The target is an antitoxin SocA-like Panacea domain-containing protein from unclassified Thermoproteota.

Target sequence: MARDADLSLLISTIYFSKGEIKGRKRLQKTVCILKYAHNIPFDFNFRPYFYGPYSEQLADAMNVLEAVGLVVEVEDPLPSGIIQYDYFLTKKGDKVAEDIVSKRVHDKNLLSTLKTAVAKISSLETSDLVVMAKSVIQ

Starting minibinder sequence: KRRRRERFEPRKFRSLEEFFEYLKERLKNERARKRLQEVYNFLKRYSKDDKEAERILQAFVRLWERYRLTPDDFIDLLMFLVDLLQ

Folding the sequences together gives this model.
């Protein structure tokens, strides 16, 4: 079933992003780009919205990870006055992610592809990711 | 909004045990009931209190509804996370 693979890949994504993803928007676009541009087998459905592609399934998956204590969402007041919400792996989340990438995911090529793609995405501004996500969903 | 009655909107439950019994009735298979019992026992140990256990289970139910999982797939997802958290 693709549901447990989604959670494993999602935790691994945050892990390869040095345990953090700063912004709900950034999370959504990151996963969208991983799915469609890098062929990471996420089963999340993305729909076009005003601010670019969005998946309600991904948002709900993050709520599960937060509820079980693997991820925490932290308020990040920006200079603009807007509150951004940043995701961090908890200590438990980091340990679980290590177990996933070392023991549970057997497809080492998939993990290598994911790690490389996440590193590339992490070097880009959120505004660039929005443009990329809009492009790859079409 | 009256159309929602036929589609069975998830109702609020007064306790974790009431919610657990609701799920058990949807799982007629003895193997599935045994697995759900294992999930219940884990959540009771893992959680600080019953409110936390209920919050966790409700998050899973929301994901269940979003993915439109069968009861068997839902139990498999729960067992996956139980295994992951041990």
């Amino acid at each position: 079933m693709a549901r447990d693979a989604d959670l494993s890949l999602l935790i691994s994504t945050i892990y390869f992003s040095k345990g953090e993803i700063k912004g709900r928007k950034r999370l959504q676009k990151t996963v969208c780009i991983l799915k469609y541009a890098h062929n990471i087998p996420f089963d999340f459905n993305f729909r076009p919205y005003f601010y670019g592609p969005y998946s309600e399934q991904l948002a709900d998956a993050m709520n599960v990870l937060e509820a079980v204590g693997l991820v925490v969402e932290v308020e990040d007041p920006l200079p603009s006055g807007i509150i951004q919400y940043d995701y961090f792996l908890t200590k438990k989340g980091d340990k679980v992610a290590e177990d996933i990438v070392s023991k549970r995911v057997h497809d080492k090529n998939l993990l290598s592809t994911l790690k490389t793609a996440v590193a590339k995405i992490s070097s880009l501004e959120t505004s660039d990711l929005v443009v990329m996500a809009k492009s790859v969903i079409q | 909004k009256r159309r929602r009655r036929e589609r069975f909107e998830p109702r609020k439950f007064r306790s974790l045990e009431e919610f657990f019994e609701y799920l058990k009735e949807r799982l007629k298979n003895e193997r599935a009931r045994k697995r759900l019992q294992e999930v219940y026992n884990f959540l009771k140990r893992y959680s600080k209190d019953d409110k936390e256990a209920e919050r966790i289970l409700q998050a899973f139910v929301r994901l269940w509804e979003r993915y439109r999982l069968t009861p068997d797939d839902f139990i498999d997802l729960l067992m996956f996370l139980v295994d992951l958290l041990q």

Every structure and every change in binding described here is computed by a predictive model, and none is measured.

The first mutant is Y46→F + L77→H. On binder helix 2, Y46 rests against target V68 and hydrogen-bonds to its backbone and to target K92, while L77 on helix 4 touches target R3. Predicted affinity falls, so the starting sequence remains the working design. H77 adds a hydrogen bond to target D4, but F46 keeps only its packing, and binder F60 loses V68. The missing hydroxyl is a plausible cost, though either mutation could be responsible.

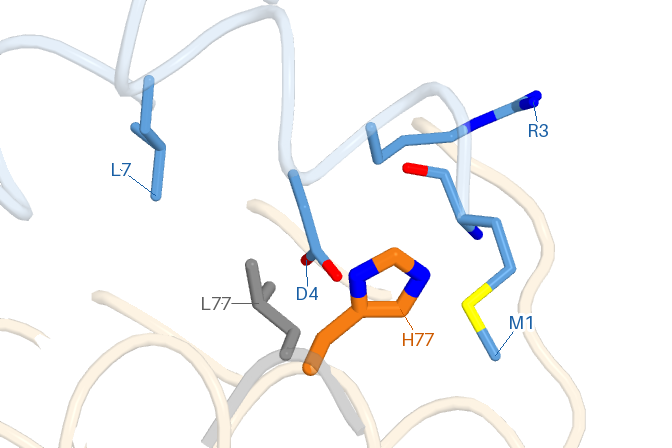
L77→H beside target M1, R3, D4 and L7, with the old side chain gray, the new one orange and target residues blue. Dashes in these pictures mark polar contacts in a single prediction; only those that persist from model to model count as bonds in the text.

L63→E + L84→A + L85→F replaces three binder leucines. L63 on helix 3 contacts target D60, A61 and V64; on helix 4, L84 meets target V96, I100 and R104, and L85 meets V68 and L70. Computed binding drops sharply. The model cannot place this mutant reliably, so disrupted hydrophobic packing is only an inference.

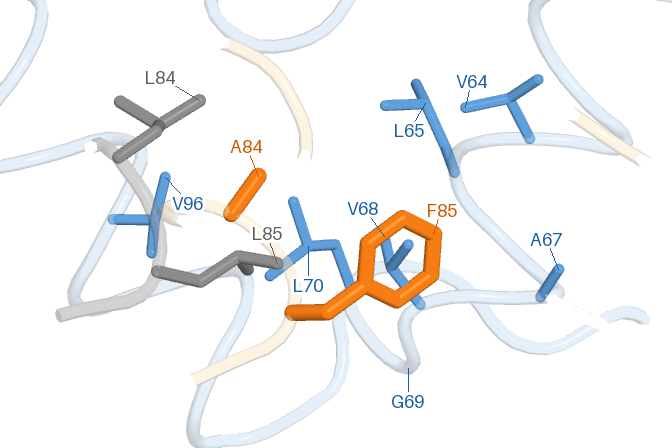
L84→A + L85→F overlaid on the working design's pose, near target V68, L70 and V96.

A59→L + R66→Q alters helix 3, where A59 sits against target V64 and R66 forms salt bridges with target E56 and D60. The mutant is predicted to bind more weakly. L59 contacts target N63 instead, Q66 hydrogen-bonds to target Q57 and D60, and binder F60 loses target V68. A neutral amide may suit this acidic patch less well, or leucine may not fit alanine's space.

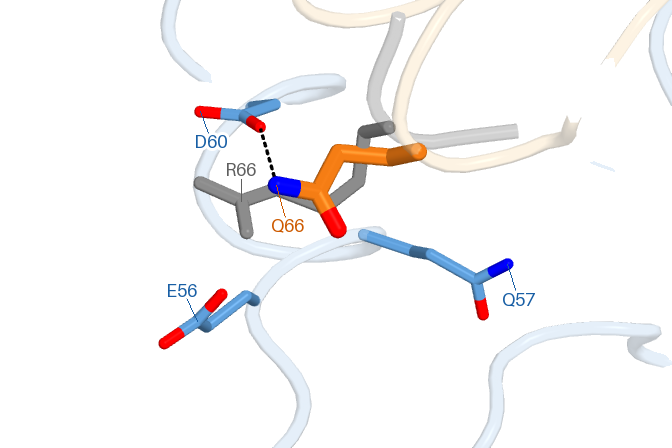
R66→Q with target E56, Q57 and D60.

Y46→V + D83→E changes the tyrosine bonded to target V68 and K92 and the helix 4 aspartate paired with target R104. Predicted affinity falls steeply. E83 preserves the salt bridge, whereas V46 makes no lasting contact, which suggests that valine is too short to do the tyrosine's job.

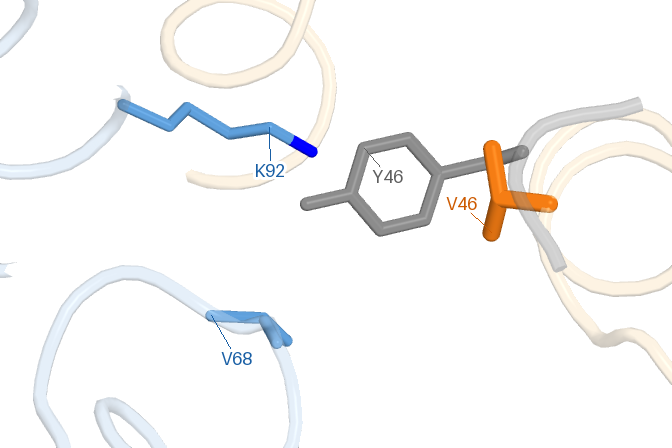
Y46→V with target V68 and K92.

In Y67→M + D76→Q, the helix 3 tyrosine starts out touching target R3, F44 and Q57 and hydrogen-bonding to D6; binder D76 has no regular partner. Computed binding goes up, and this becomes the working design. M67 keeps the packing without the hydrogen bond, binder L77 gains target L7, and binder R62 loses its salt bridge to target D60. Flexible methionine may settle in more easily, or shedding a negative charge may help near an acidic surface.

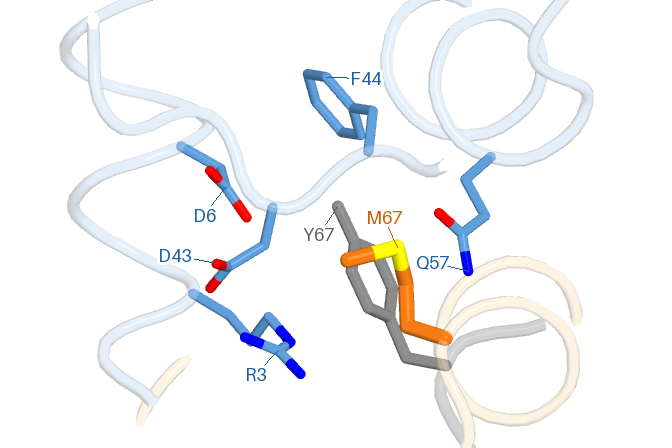
Y67→M among target R3, D6, F44 and Q57.

Y46→F + L77→G removes the hydroxyl bonded to target V68 and K92, along with the leucine now lying against target R3 and L7. By the model, binding probably weakens. F46 still touches V68, but G77 contacts nothing consistently, and neighboring contacts shift. Lost hydrogen bonds could again contribute, as could glycine's tendency to loosen a helix.

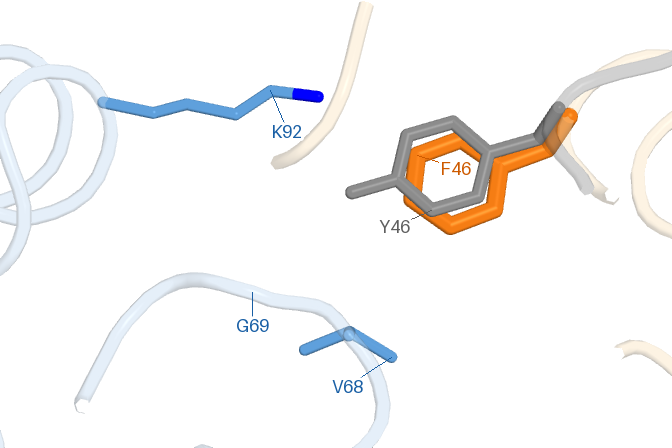
Y46→F near target V68, G69 and K92.

R62→H + L81→M replaces a helix 3 residue touching target D60 and a helix 4 residue touching target L7. Predicted affinity is essentially unchanged, and neither mutation is kept. H62 hydrogen-bonds to D60 and M81 stays against L7, so both appear to be adequate stand-ins.

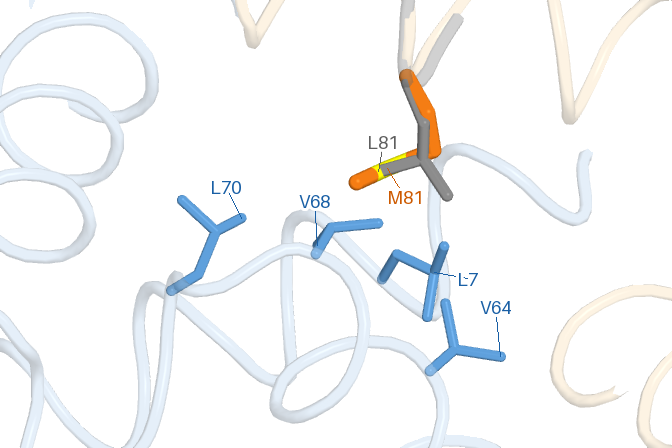
L81→M among target L7, V64, V68 and L70.

K1→S + L43→F + R62→I combines two positions without stable target contacts, at the binder's N-terminus and on helix 2, with the arginine beside target D60. This mutant is predicted to bind more tightly and becomes the working design. F43 grazes target V68, and I62 brushes target D60 and N63. Binder F80 gains packing against target L7, but helix 3 gives up some contacts, including R66's salt bridge to target E56. These changes do not readily explain the gain.

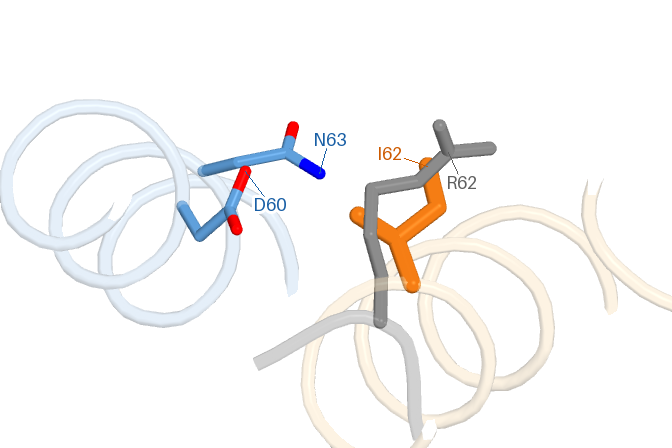
R62→I beside target D60 and N63.

F60→G + M67→Q + L84→W spans helices 3 and 4. Binder F60 now only skims target V64, M67 touches target R3 and Q57, and L84 lies against target V96, I100 and R104. Computed binding goes down by a wide margin. Q67 hydrogen-bonds to R3, and W84 leaves R104 while reaching target L7, S8 and L70; binder F80 loses L7. Tryptophan may crowd its site despite its broader contact, and glycine may destabilize helix 3.

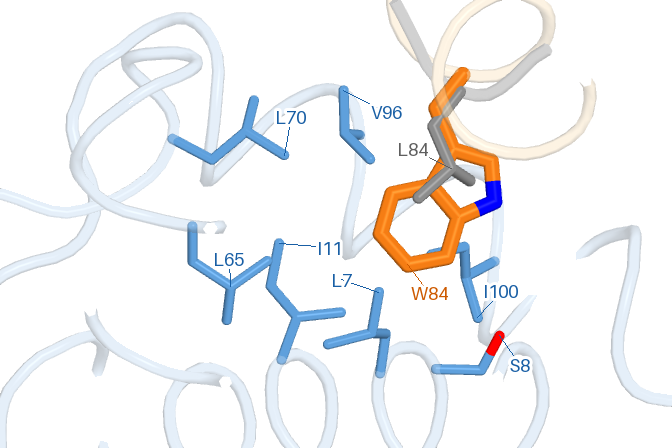
L84→W among target L7, S8, L70, V96 and I100.

I62→L + L63→I + L85→M exchanges one hydrophobic side chain for another at each site. Beforehand, I62 lightly touches target D60 and N63, L63 meets target V64, and L85 meets target V68 and L70. The model rates the mutant less likely to bind. Helix 3 gains contacts, but M85 loses L70 and binder F80 loses target L7. Those helix 4 losses may outweigh the additions.

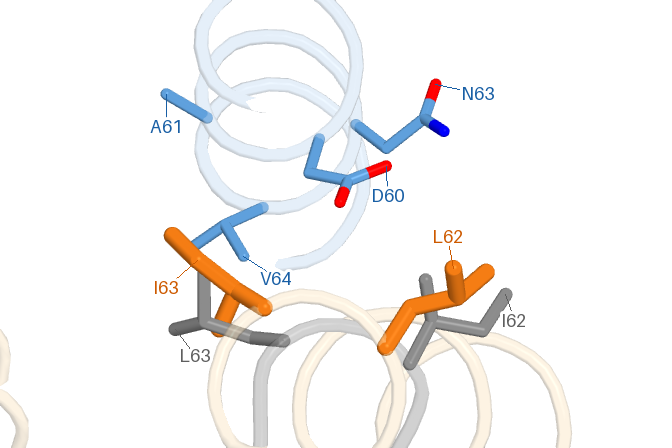
I62→L + L63→I with target D60, A61, N63 and V64.

F80→A + L85→A shortens two helix 4 side chains, the first lying against target D4 and L7, the second against V68 and L70. Predicted affinity plunges, and no dependable bound arrangement emerges. Alanine presumably leaves too much of this hydrophobic surface uncovered, though the share of each mutation is unknown.

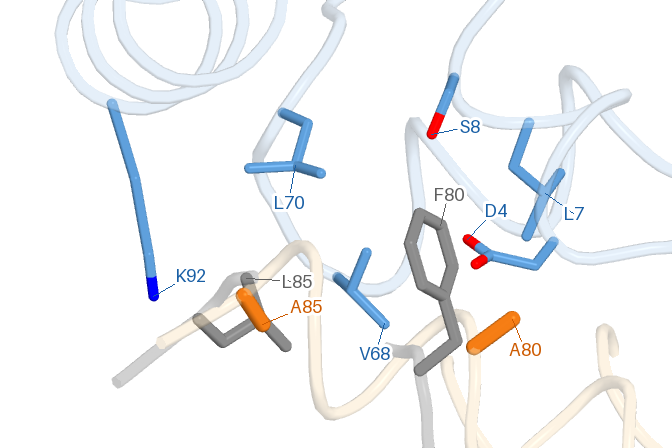
F80→A + L85→A near target D4, L7, V68 and L70.

M67→E + F80→S puts polar residues in place of the methionine touching target R3 and Q57 and the ring touching target D4 and L7. Computed binding holds about level, and the working design stays. E67 forms a salt bridge with R3 but sits near the like charge of target D60. S80 retains only D4, while binder L81 gains target V68. Gains and losses may cancel.

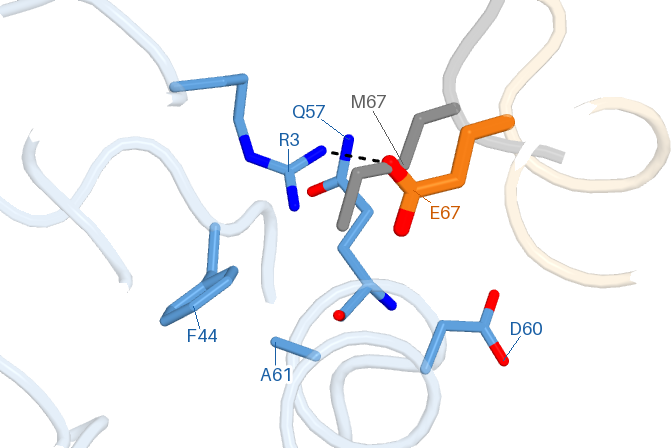
M67→E with target R3, Q57 and D60.

P10→M + F80→L pairs a binder loop proline that has no settled target contact with the same ring over target D4 and L7. The mutant is predicted to bind far more weakly. M10 finds no partner, and L80 keeps D4 but loses L7. Serine also loses L7 without a net penalty, so that contact alone cannot explain the drop; leucine's shape or the loop change may matter.

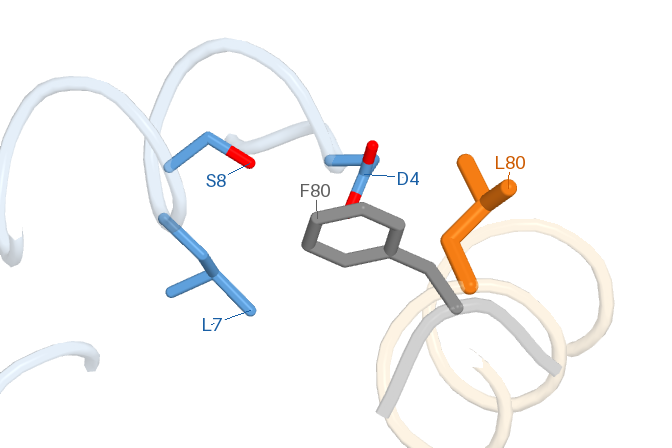
F80→L beside target D4, L7 and S8.

P10→L + M67→N changes that proline again, along with the methionine against target R3 and Q57. Predicted affinity barely moves, and neither mutation is retained. L10 makes no stable contact, and N67 only grazes target M1, A2, Q57 and D60. Position 67 seems permissive, and proline 10 dispensable, which points tentatively to leucine 80 in the preceding mutant.

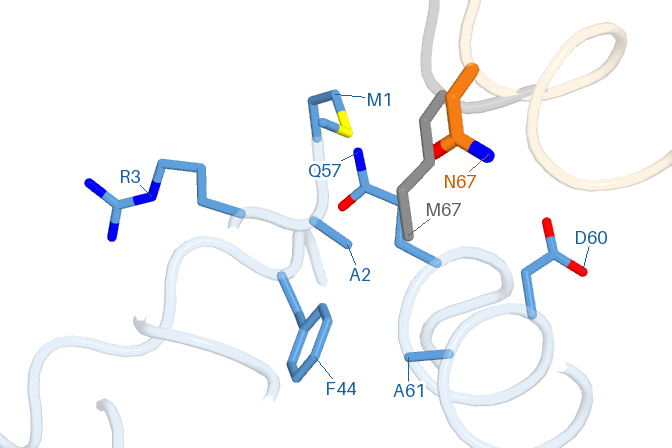
M67→N near target M1, A2, R3, Q57 and D60.

L63→E + L69→K introduces charges at the helix 3 leucine touching target V64 and the loop leucine touching target R3. By the model, binding is about as likely as before, and the working design is unchanged. E63 keeps V64 and pairs with R3, perhaps offsetting repulsion from target D60, while K69 disengages. This tolerance suggests that L63→E + L84→A + L85→F suffers mainly from its helix 4 mutations, although the backgrounds differ.

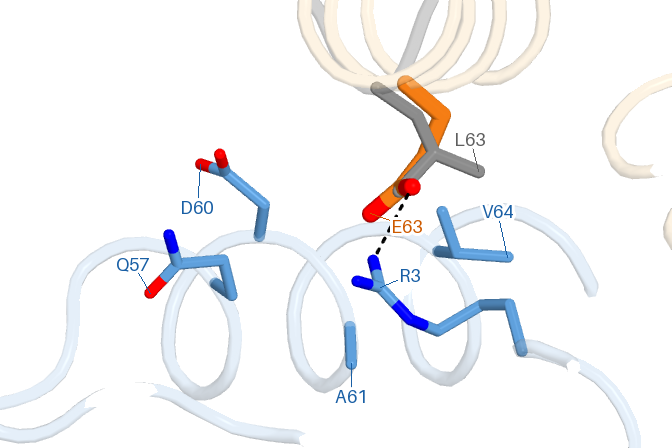
L63→E among target R3, D60, A61 and V64.

R14→K + F80→Y changes a binder loop residue with no regular target partner and adds a hydroxyl to the ring on target D4 and L7. Predicted affinity rises, and both mutations enter the working design. Y80 lies against D4 and target S8 and hydrogen-bonds to the serine. Binder F60 and L81 gain target V68, with L81 leaving L7. The new hydrogen bond is the likeliest explanation, though tyrosine is not tested alone.

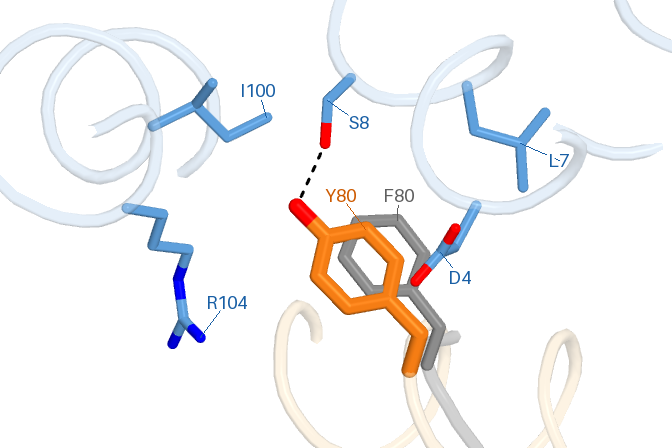
F80→Y with target D4, L7 and S8.

In R55→K + L81→R + L84→F, the helix 3 arginine initially brushes target E66 and A67, L81 contacts target V68, and L84 contacts target V96, I100 and R104. Computed binding goes down drastically, leaving no trustworthy complex to inspect. Burying a charge at position 81 is a likely cost, and phenylalanine at 84 may fit poorly, as tryptophan seems to.

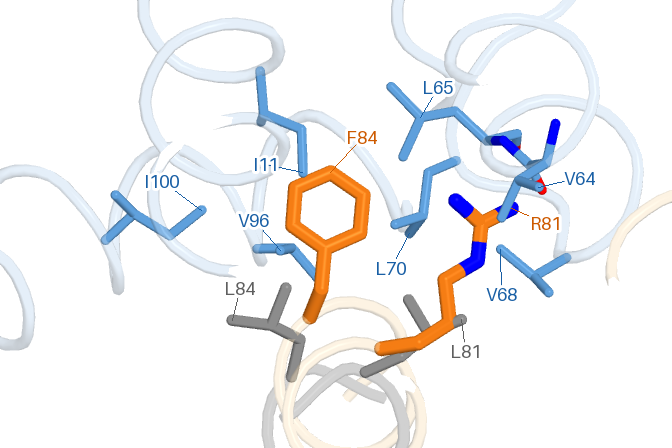
L81→R + L84→F overlaid on the working design's pose, near target V68, L70, V96 and I100.

R55→K + F60→L changes the same arginine near target E66 and A67, plus the ring spanning target V64 and V68. Weaker binding is predicted, and the mutant is set aside. K55 just reaches A67, and L60 keeps only V64. Reduced hydrophobic coverage is a reasonable explanation, but a cost from lysine cannot be excluded.

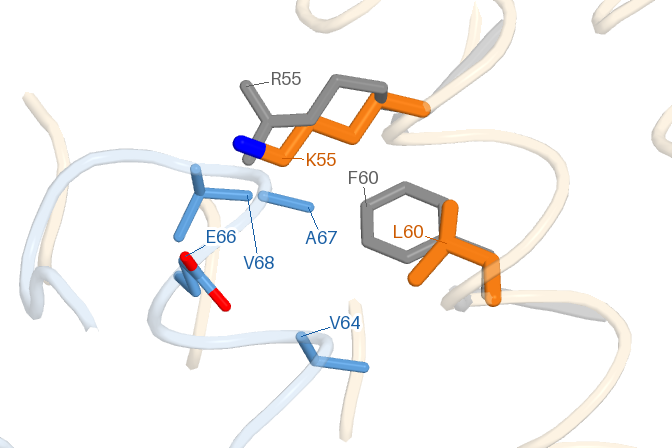
R55→K + F60→L with target V64, E66, A67 and V68.

The best design overall carries K1→S + R14→K + L43→F + R62→I + Y67→M + D76→Q + F80→Y. It is predicted to bind far more tightly than the start, with a confidently modelled interface.

Final sequence: SRRRRERFEPRKFKSLEEFFEYLKERLKNERARKRLQEVYNFFKRYSKDDKEAERILQAFVILWERMRLTPDDFIQLLMYLVDLLQ

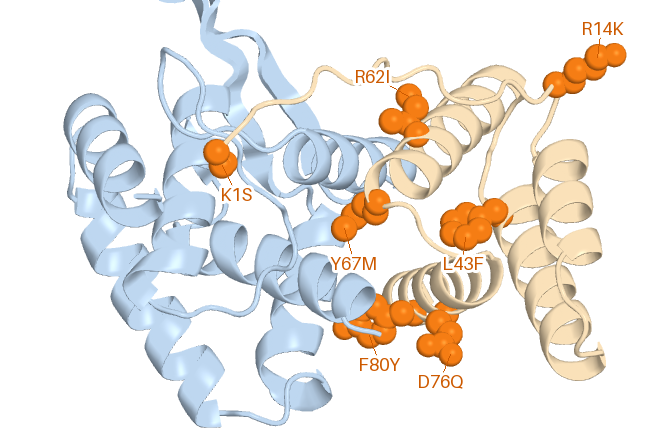
The whole final complex, with the target pale blue, the binder pale orange and side chains that differ from the start as orange spheres.

The predictions favor a binder that covers the target's V64, V68, L70, V96 and I100 with closely fitting hydrophobic side chains: leucines at binder positions 81, 84 and 85, phenylalanine at 60 and a small alanine at 59, with L77 over target R3 and L7. Around these they favor tyrosines that both pack and hydrogen-bond, Y46 to target K92 and the V68 backbone, and Y80 to target S8. The best design also keeps complementary charges, with binder R66 facing target D60 and binder D83 facing target R104. Binder positions 62, 63 and 67 appear more accommodating, with isoleucine, leucine and methionine in the best combination.

The predictions argue against shrinking or enlarging the leucines at 84 and 85, placing arginine at 81 or leucine at 80, removing tyrosine 46, and putting glycine in the contacting helices. Because every mutant combines mutations, each of these preferences is an inference, and added contacts alone do not ensure higher predicted affinity.